# Side-chain recognition in a nanobody designed against a butyrophilin-like protein

The target is butyrophilin subfamily 2 member A2-like, from Clupeoidei.

Target sequence (possibly a single domain): MAAAVMDKDFKLDTPDPVVWASVGDVTLPCHLSPETSAVAMEIRWFKRTDCIYLYKNGHVTVREGYEGRVSVNTQELQRGDVSLRLRENTWGDKGVYTCQVISGEHKEEGRVGITGKSPVPLL

Starting nanobody, numbered sequentially rather than by an antibody scheme: EVQLVESGGGLVQAGGSLRLSCVASGISISNDYMAWYRQPPGNERDWVATIEGDFIAYADSVKGRFTVSRDNAKNTLYLQMNSLEPEDTATYYCWDNDKEIWGQGTLVTVSS

Here is the predicted structure of the unmutated complex.
Amino acid sequence: MAAAVMDKDFKLDTPDPVVWASVGDVTLPCHLSPETSAVAMEIRWFKRTDCIYLYKNGHVTVREGYEGRVSVNTQELQRGDVSLRLRENTWGDKGVYTCQVISGEHKEEGRVGITGKSPVPLL
Amino acid sequence: EVQLVESGGGLVQAGGSLRLSCVASGISISNDYMAWYRQPPGNERDWVATIEGDFIAYADSVKGRFTVSRDNAKNTLYLQMNSLEPEDTATYYCWDNDKEIWGQGTLVTVSS
Repeated sequence: MAAAVMDKDFKLDTPDPVVWASVGDVTLPCHLSPETSAVAMEIRWFKRTDCIYLYKNGHVTVREGYEGRVSVNTQELQRGDVSLRLRENTWGDKGVYTCQVISGEHKEEGRVGITGKSPVPLL
Repeated sequence: EVQLVESGGGLVQAGGSLRLSCVASGISISNDYMAWYRQPPGNERDWVATIEGDFIAYADSVKGRFTVSRDNAKNTLYLQMNSLEPEDTATYYCWDNDKEIWGQGTLVTVSS
């Protein structure tokens, strides 16, 4: 019924494809568009080829080294907000991340880069 | 001996174009997260554009006017700047995020 149509009706929207991380925490935006619940979907976040966050079957798995640093607000999944919060960011966290959402046999991807500043050269 | 060297800056009238180059020495940038930043006179350094592989993104203020690209054979990052405005006046810096290296900058002045 409606489930098969909904698998084809969403894309991933990354309205801020590059985010600035000056202090503390940064949010990597990723939303299903149109608004579609992701509660029953599989959600993966990658830094390059490494999966750092997995939501599947209601369970969250976080890669070693990222425990306590990455999360998705699971209350917002029903609105299709699969954004990743990265806490305590460092220069090593700069780079491109991939948001991947899987529903049945369909997969959608979005990418978000973290950028930042370094001190201006003195000369 | 590892360095990034920007060139191509100068004085240009509003509506004009410039192409900036960032040549890397002592390292390869072909797989790196590279970015262009700019620092307007008396202001903070602002992000302009990013490239990593086929991922490319632009600040809203330059989208549609600026194009970032990379020539791996020349180990060079480019910024093509079209339809320049006085607000684009700044020192432009190349940044290699993987290696944490800034270039020395190249000054772009856009006159009205």

All structures and effects on binding here are computed, judged from how a structure prediction model rates the interface, and none is measured.

## Variant 1

The substitutions p.Tyr33Leu/p.Phe55Glu give a predicted loss against the parent, initially the starting nanobody. In CDR1, Tyr33 packs on target Gly95 and Val96 and hydrogen-bonds to the backbone of target Ile114. In CDR2, Phe55 covers target Val18, Val96, Arg111 and Gly113. With both rings gone, the binder cannot be placed reliably, and either change could be responsible.

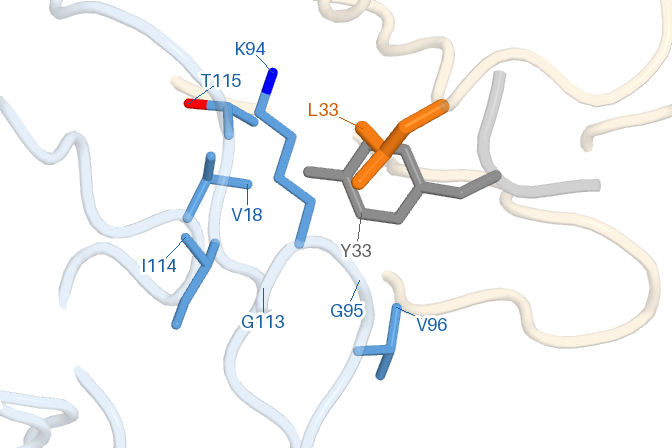
Substitution p.Tyr33Leu near target Gly95, Val96 and Ile114, with the old side chain gray, the new one orange and target residues blue. In every panel, a dashed line is a polar contact in that particular model; only those that persist from model to model count as bonds in the text.

## Variant 2

A predicted loss follows p.Glu52Ile. The parent's Glu52, in CDR2, lies against target Val96 and hydrogen-bonds to its backbone. The variant's pose is uncertain, but isoleucine's side chain cannot make that bond, suggesting that this position needs a polar group.

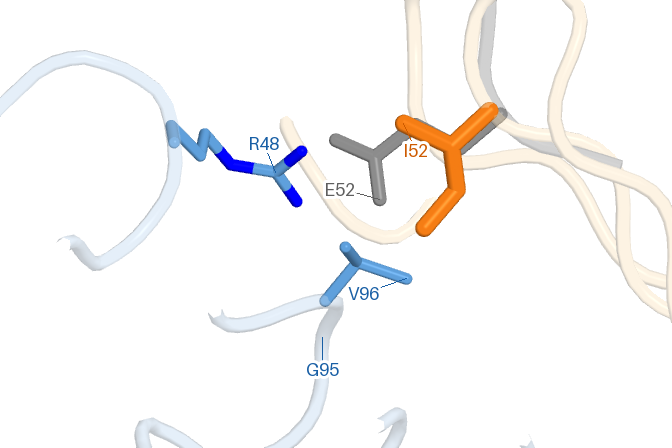
Substitution p.Glu52Ile beside target Arg48, Gly95 and Val96.

## Variant 3

The pair p.Ala57Thr/p.Asp98Tyr is a predicted loss. Ala57 in CDR2 rests on target Val18, while Asp98 in CDR3 grazes target Arg48. Both replacements are larger and might crowd the interface, though no dependable pose shows this.

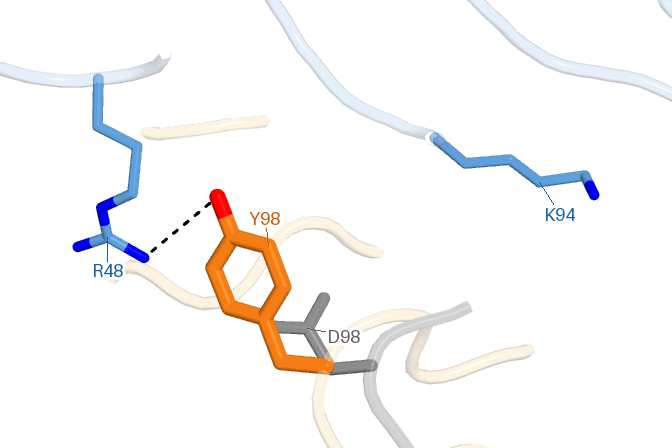
Substitution p.Asp98Tyr near target Arg48 and Lys94.

## Variant 4

In CDR3, p.Asn97Asp/p.Lys99Arg produces a predicted loss. Asn97 packs on target Lys94, and Lys99 has no lasting contact. An acid near a lysine might seem attractive, yet the model finds no convincing placement for the variant.

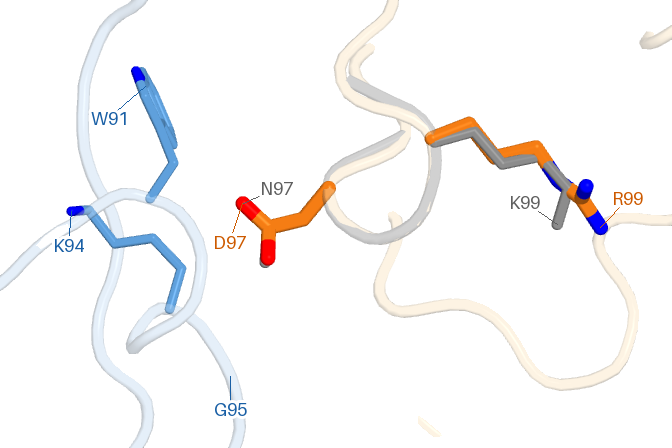
Substitutions p.Asn97Asp/p.Lys99Arg overlaid on the parent's pose, with target Trp91, Lys94 and Gly95.

## Variant 5

For p.Ser28Thr/p.Glu52Lys, the predicted loss is large. Ser28 in CDR1 does not engage the target, whereas Glu52 bonds to the backbone of target Val96. The pose is unresolved, but a positive charge near target Arg48 is the likelier culprit.

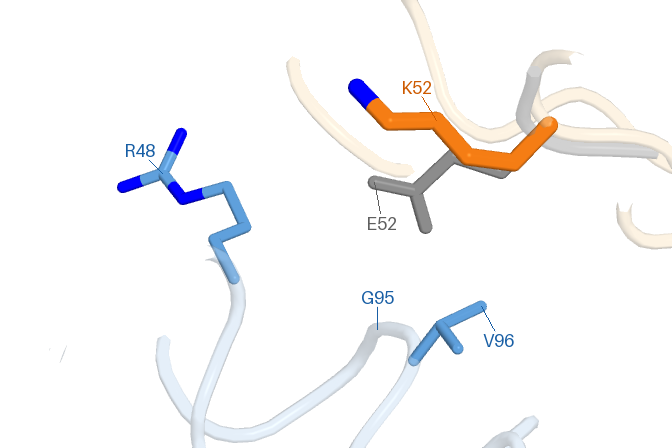
Substitution p.Glu52Lys overlaid on the parent's pose, with target Arg48, Gly95 and Val96.

## Variant 6

Alone, p.Phe55Asp causes a large predicted loss, and the binder has no reliable placement. A small, charged aspartate presumably cannot replace the ring lying across target Val18, Val96 and Gly113, even with target Arg111 nearby.

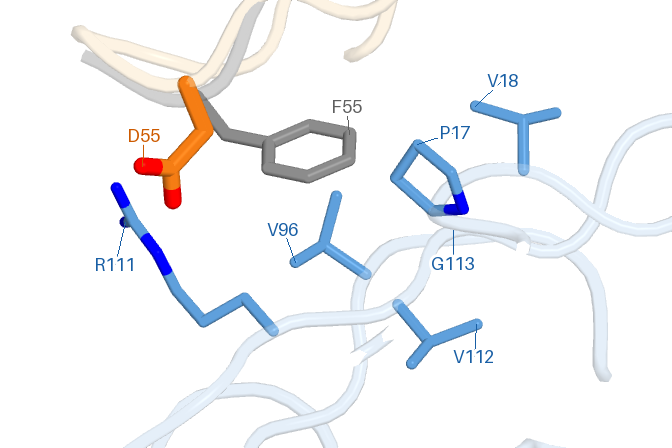
Substitution p.Phe55Asp overlaid on the parent's pose, with target Val18, Val96, Arg111 and Gly113.

## Variant 7

The combination p.Thr50Ile/p.Glu100Gln brings a large predicted gain and becomes the parent. In CDR2, Ile50 brushes target Val18 and Thr115, where threonine had no stable contact. In CDR3, Gln100 skims target Trp91, as glutamate did. Framework Tyr37 trades its hydrogen bond to target Thr115 for packing on target Ser118, and Phe55 reaches target Pro17.

Added nonpolar surface or removal of a charge may help, but these modest contacts do not explain so large an effect, and neither substitution is tested alone.

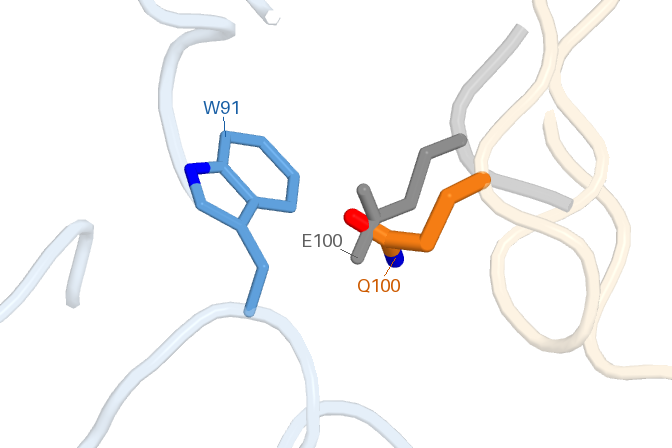
Substitution p.Glu100Gln beside target Trp91.

## Variant 8

With p.Tyr33Val comes a predicted gain, and this variant is the new parent. Tyrosine lay on target Lys94 and Gly95 and bonded to the backbone of target Ile114; valine packs on target Arg48 and Val96.

Glu52 exchanges its bond to target Val96 for a salt bridge with target Arg111, and Phe55 leaves target Gly113. Asp98 packs on target Arg48, and framework Asp46 hydrogen-bonds to target Trp20. The smaller side chain seems to let other residues settle into better partnerships.

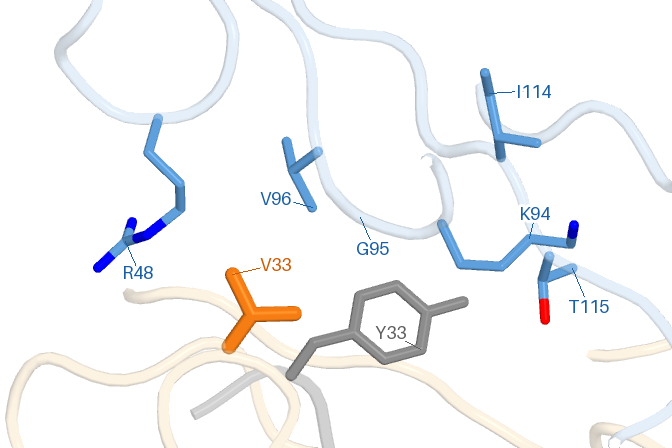
Substitution p.Tyr33Val among target Arg48, Lys94, Gly95, Val96 and Ile114.

## Variant 9

Introducing p.Val33Trp/p.Phe55Trp leads to a large predicted loss. Trp33 sits on target Lys94 and Gly95 rather than Arg48 and Val96. Trp55 retains target Val96 and Arg111 but swaps target Pro17 for Val18 and Gly113. Backbone hydrogen bonds vanish between binder Asn31 and target Arg48, and between binder Arg45 and target Ser118. The added bulk may prevent close seating.

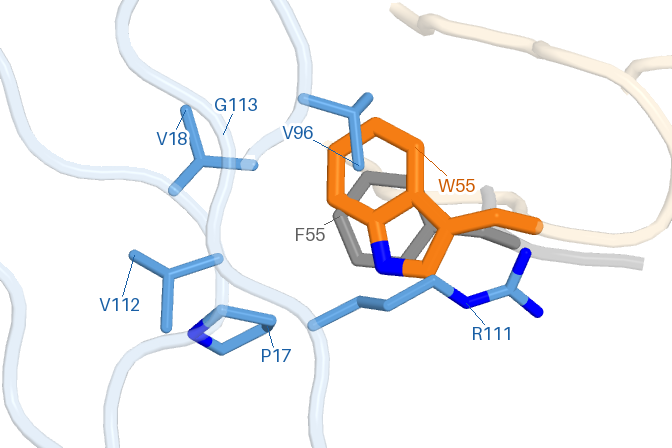
Substitution p.Phe55Trp among target Pro17, Val18, Val96, Arg111 and Gly113.

## Variant 10

A large predicted loss accompanies p.Val33Tyr/p.Asn97Ser. Tyr33 regains its bond to target Ile114, but the Asp46 bond to target Trp20 and the Glu52 bridge to target Arg111 disappear. Ser97 only grazes target Lys94, whose backbone Asn97 hydrogen-bonds in the parent; serine is perhaps too short. Both substitutions may contribute.

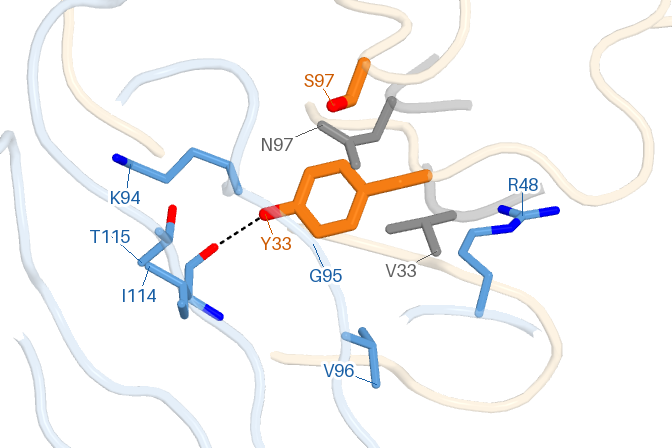
Substitutions p.Val33Tyr/p.Asn97Ser near target Arg48, Lys94, Gly95, Val96 and Ile114.

## Variant 11

By itself, p.Asn97Asp registers a predicted loss. The hydrogen bond to the backbone of target Lys94 gives way to glancing contact with target Lys94 and Gly95, and Asp98 stops packing on target Arg48. An amide can donate a hydrogen bond and a carboxylate cannot, which plausibly explains why residues of such similar shape differ here.

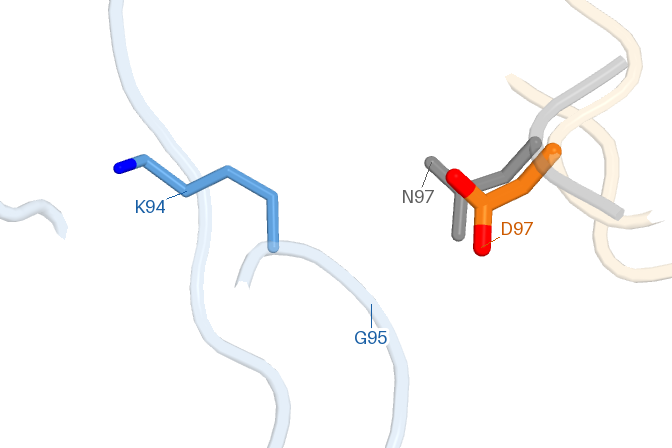
Substitution p.Asn97Asp beside target Lys94 and Gly95.

## Variant 12

The outcome of p.Asp32Asn/p.Ile50Arg is a large predicted loss. In the parent, CDR1 Asp32 lightly touches target Arg48, and Ile50 now packs on target Val96. No trustworthy pose emerges. A long cation probably suits that nonpolar spot poorly, though neutralizing Asp32 could also matter.

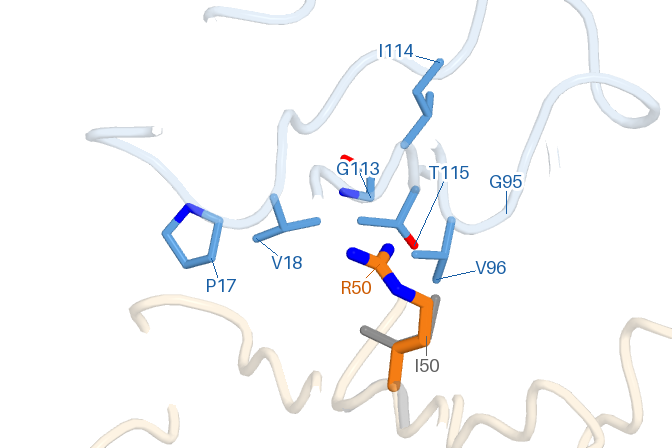
Substitution p.Ile50Arg overlaid on the parent's pose, with target Val18, Val96 and Thr115.

## Variant 13

Together, p.Asp32Glu/p.Val33Trp incur a large predicted loss. Glu32 remains marginal to target Arg48, while Trp33 spreads over target Lys94, Gly95, Val96 and Ile114. Meanwhile Glu52 loses its bridge to target Arg111, Ala57 leaves target Val18, and Arg45 no longer packs on target Ser118. As in variant 9, a large ring at 33 appears to cost contacts elsewhere, although it is not isolated.

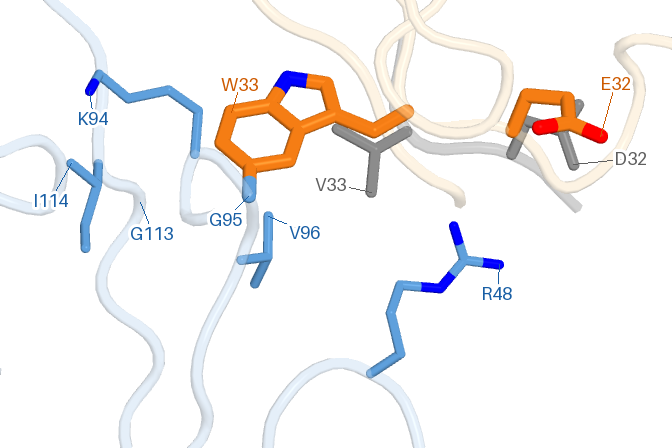
Substitutions p.Asp32Glu/p.Val33Trp near target Arg48, Lys94, Gly95, Val96 and Ile114.

## Variant 14

In CDR2, p.Asp54Thr/p.Phe55Leu yields a large predicted loss. Neutral Thr54 forfeits the salt bridge to target Arg111, and Leu55 keeps target Val96 but moves from target Pro17 and Arg111 to Arg48. The pose shifts, taking Val33 off target Arg48 and Val96. The acid and ring may jointly hold this loop in place.

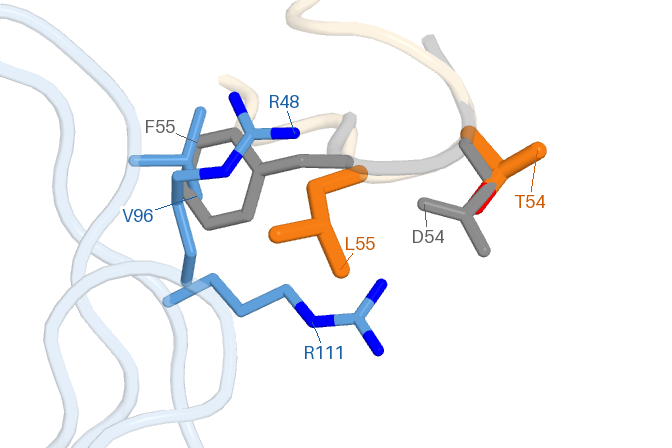
Substitutions p.Asp54Thr/p.Phe55Leu with target Arg48, Val96 and Arg111, the parent overlaid on the variant's pose.

## Variant 15

The model assigns p.Val33Tyr/p.Lys99Asn a predicted loss. Position 99 stays clear of the target with either residue. Tyr33 returns to target Lys94, Gly95 and Ile114, while Glu52 loses its bridge to target Arg111 and Asp98 its packing on target Arg48. This largely reverses variant 8, pointing to tyrosine as the cause.

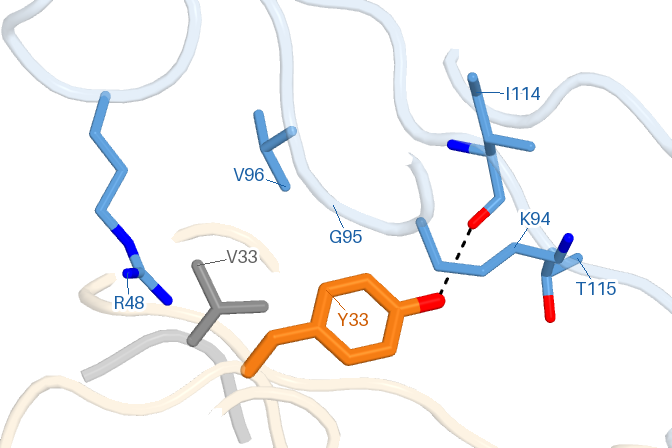
Substitution p.Val33Tyr among target Arg48, Lys94, Gly95, Val96 and Ile114.

## Variant 16

With p.Tyr58Trp/p.Asp98Glu, the result is a large predicted loss. Tyr58 in CDR2 makes no persistent target contact, while Asp98 forms a salt bridge with target Arg48. A longer acid might misalign that pairing, or tryptophan might disturb CDR2; the pose is too uncertain to tell.

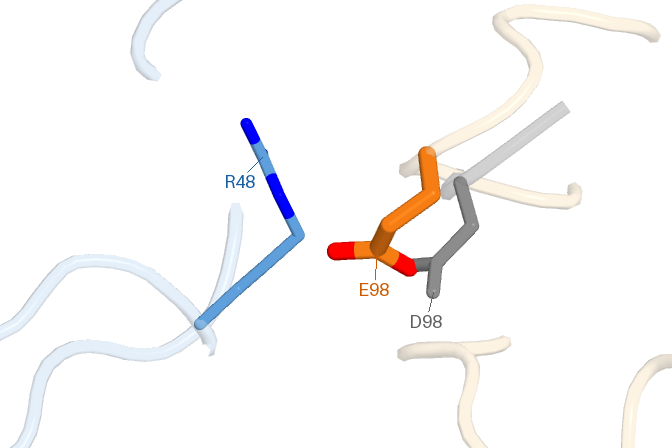
Substitution p.Asp98Glu beside target Arg48.

## Variant 17

The substitutions p.Ser28Thr/p.Glu52Asp give a predicted gain and are carried forward. Position 28 remains away from the target. Asp52 keeps glutamate's salt bridges to target Arg48 and Arg111, gives up packing on target Val96, and adds a backbone hydrogen bond to target Arg111. The shorter acid may draw the loop closer, though a contribution from Thr28 cannot be excluded.

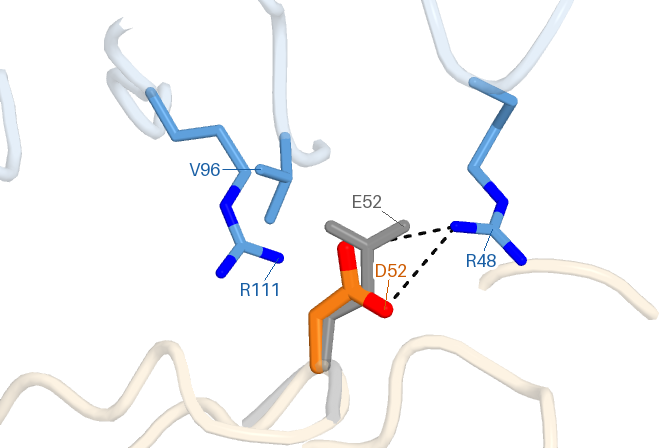
Substitution p.Glu52Asp among target Arg48, Val96 and Arg111.

## What the target favors

The best design is variant 17, carrying p.Ser28Thr/p.Tyr33Val/p.Thr50Ile/p.Glu52Asp/p.Glu100Gln. It has a confidently modelled interface and a large predicted gain over the start.

Final sequence: EVQLVESGGGLVQAGGSLRLSCVASGITISNDVMAWYRQPPGNERDWVAIIDGDFIAYADSVKGRFTVSRDNAKNTLYLQMNSLEPEDTATYYCWDNDKQIWGQGTLVTVSS

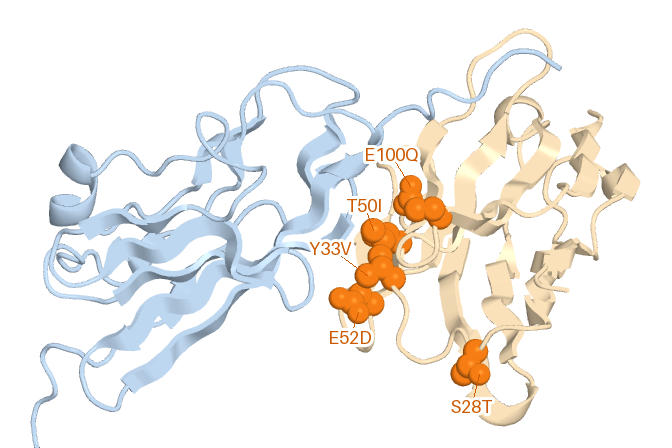
The final complex, with the target pale blue, the binder pale orange and side chains differing from the start as orange spheres.

The predictions favor acids facing target Arg48 and Arg111, supplied by binder Asp52, Asp54 and Asp98. Around target Val96, they favor compact Val33 and aromatic Phe55, with nonpolar Ile50 nearby, although its benefit is inseparable from that of Gln100. At binder position 97, they favor asparagine, which bonds to the backbone of target Lys94.

Residues never varied complete the modelled interface. Binder Tyr37, Trp95 and Trp102 pack on target Trp91, and Trp47 on target Val18 and Thr115. Binder Glu44, Arg45 and Asp46 engage target Lys117, Ser118 and Trp20, respectively.

The single substitutions argue against tyrosine at binder position 33, isoleucine at 52, and aspartate at 55 or 97. Paired substitutions, less conclusively, disfavor tryptophan at 33, positive charge at 50 or 52, removing the acid at 54, and enlarging residue 98.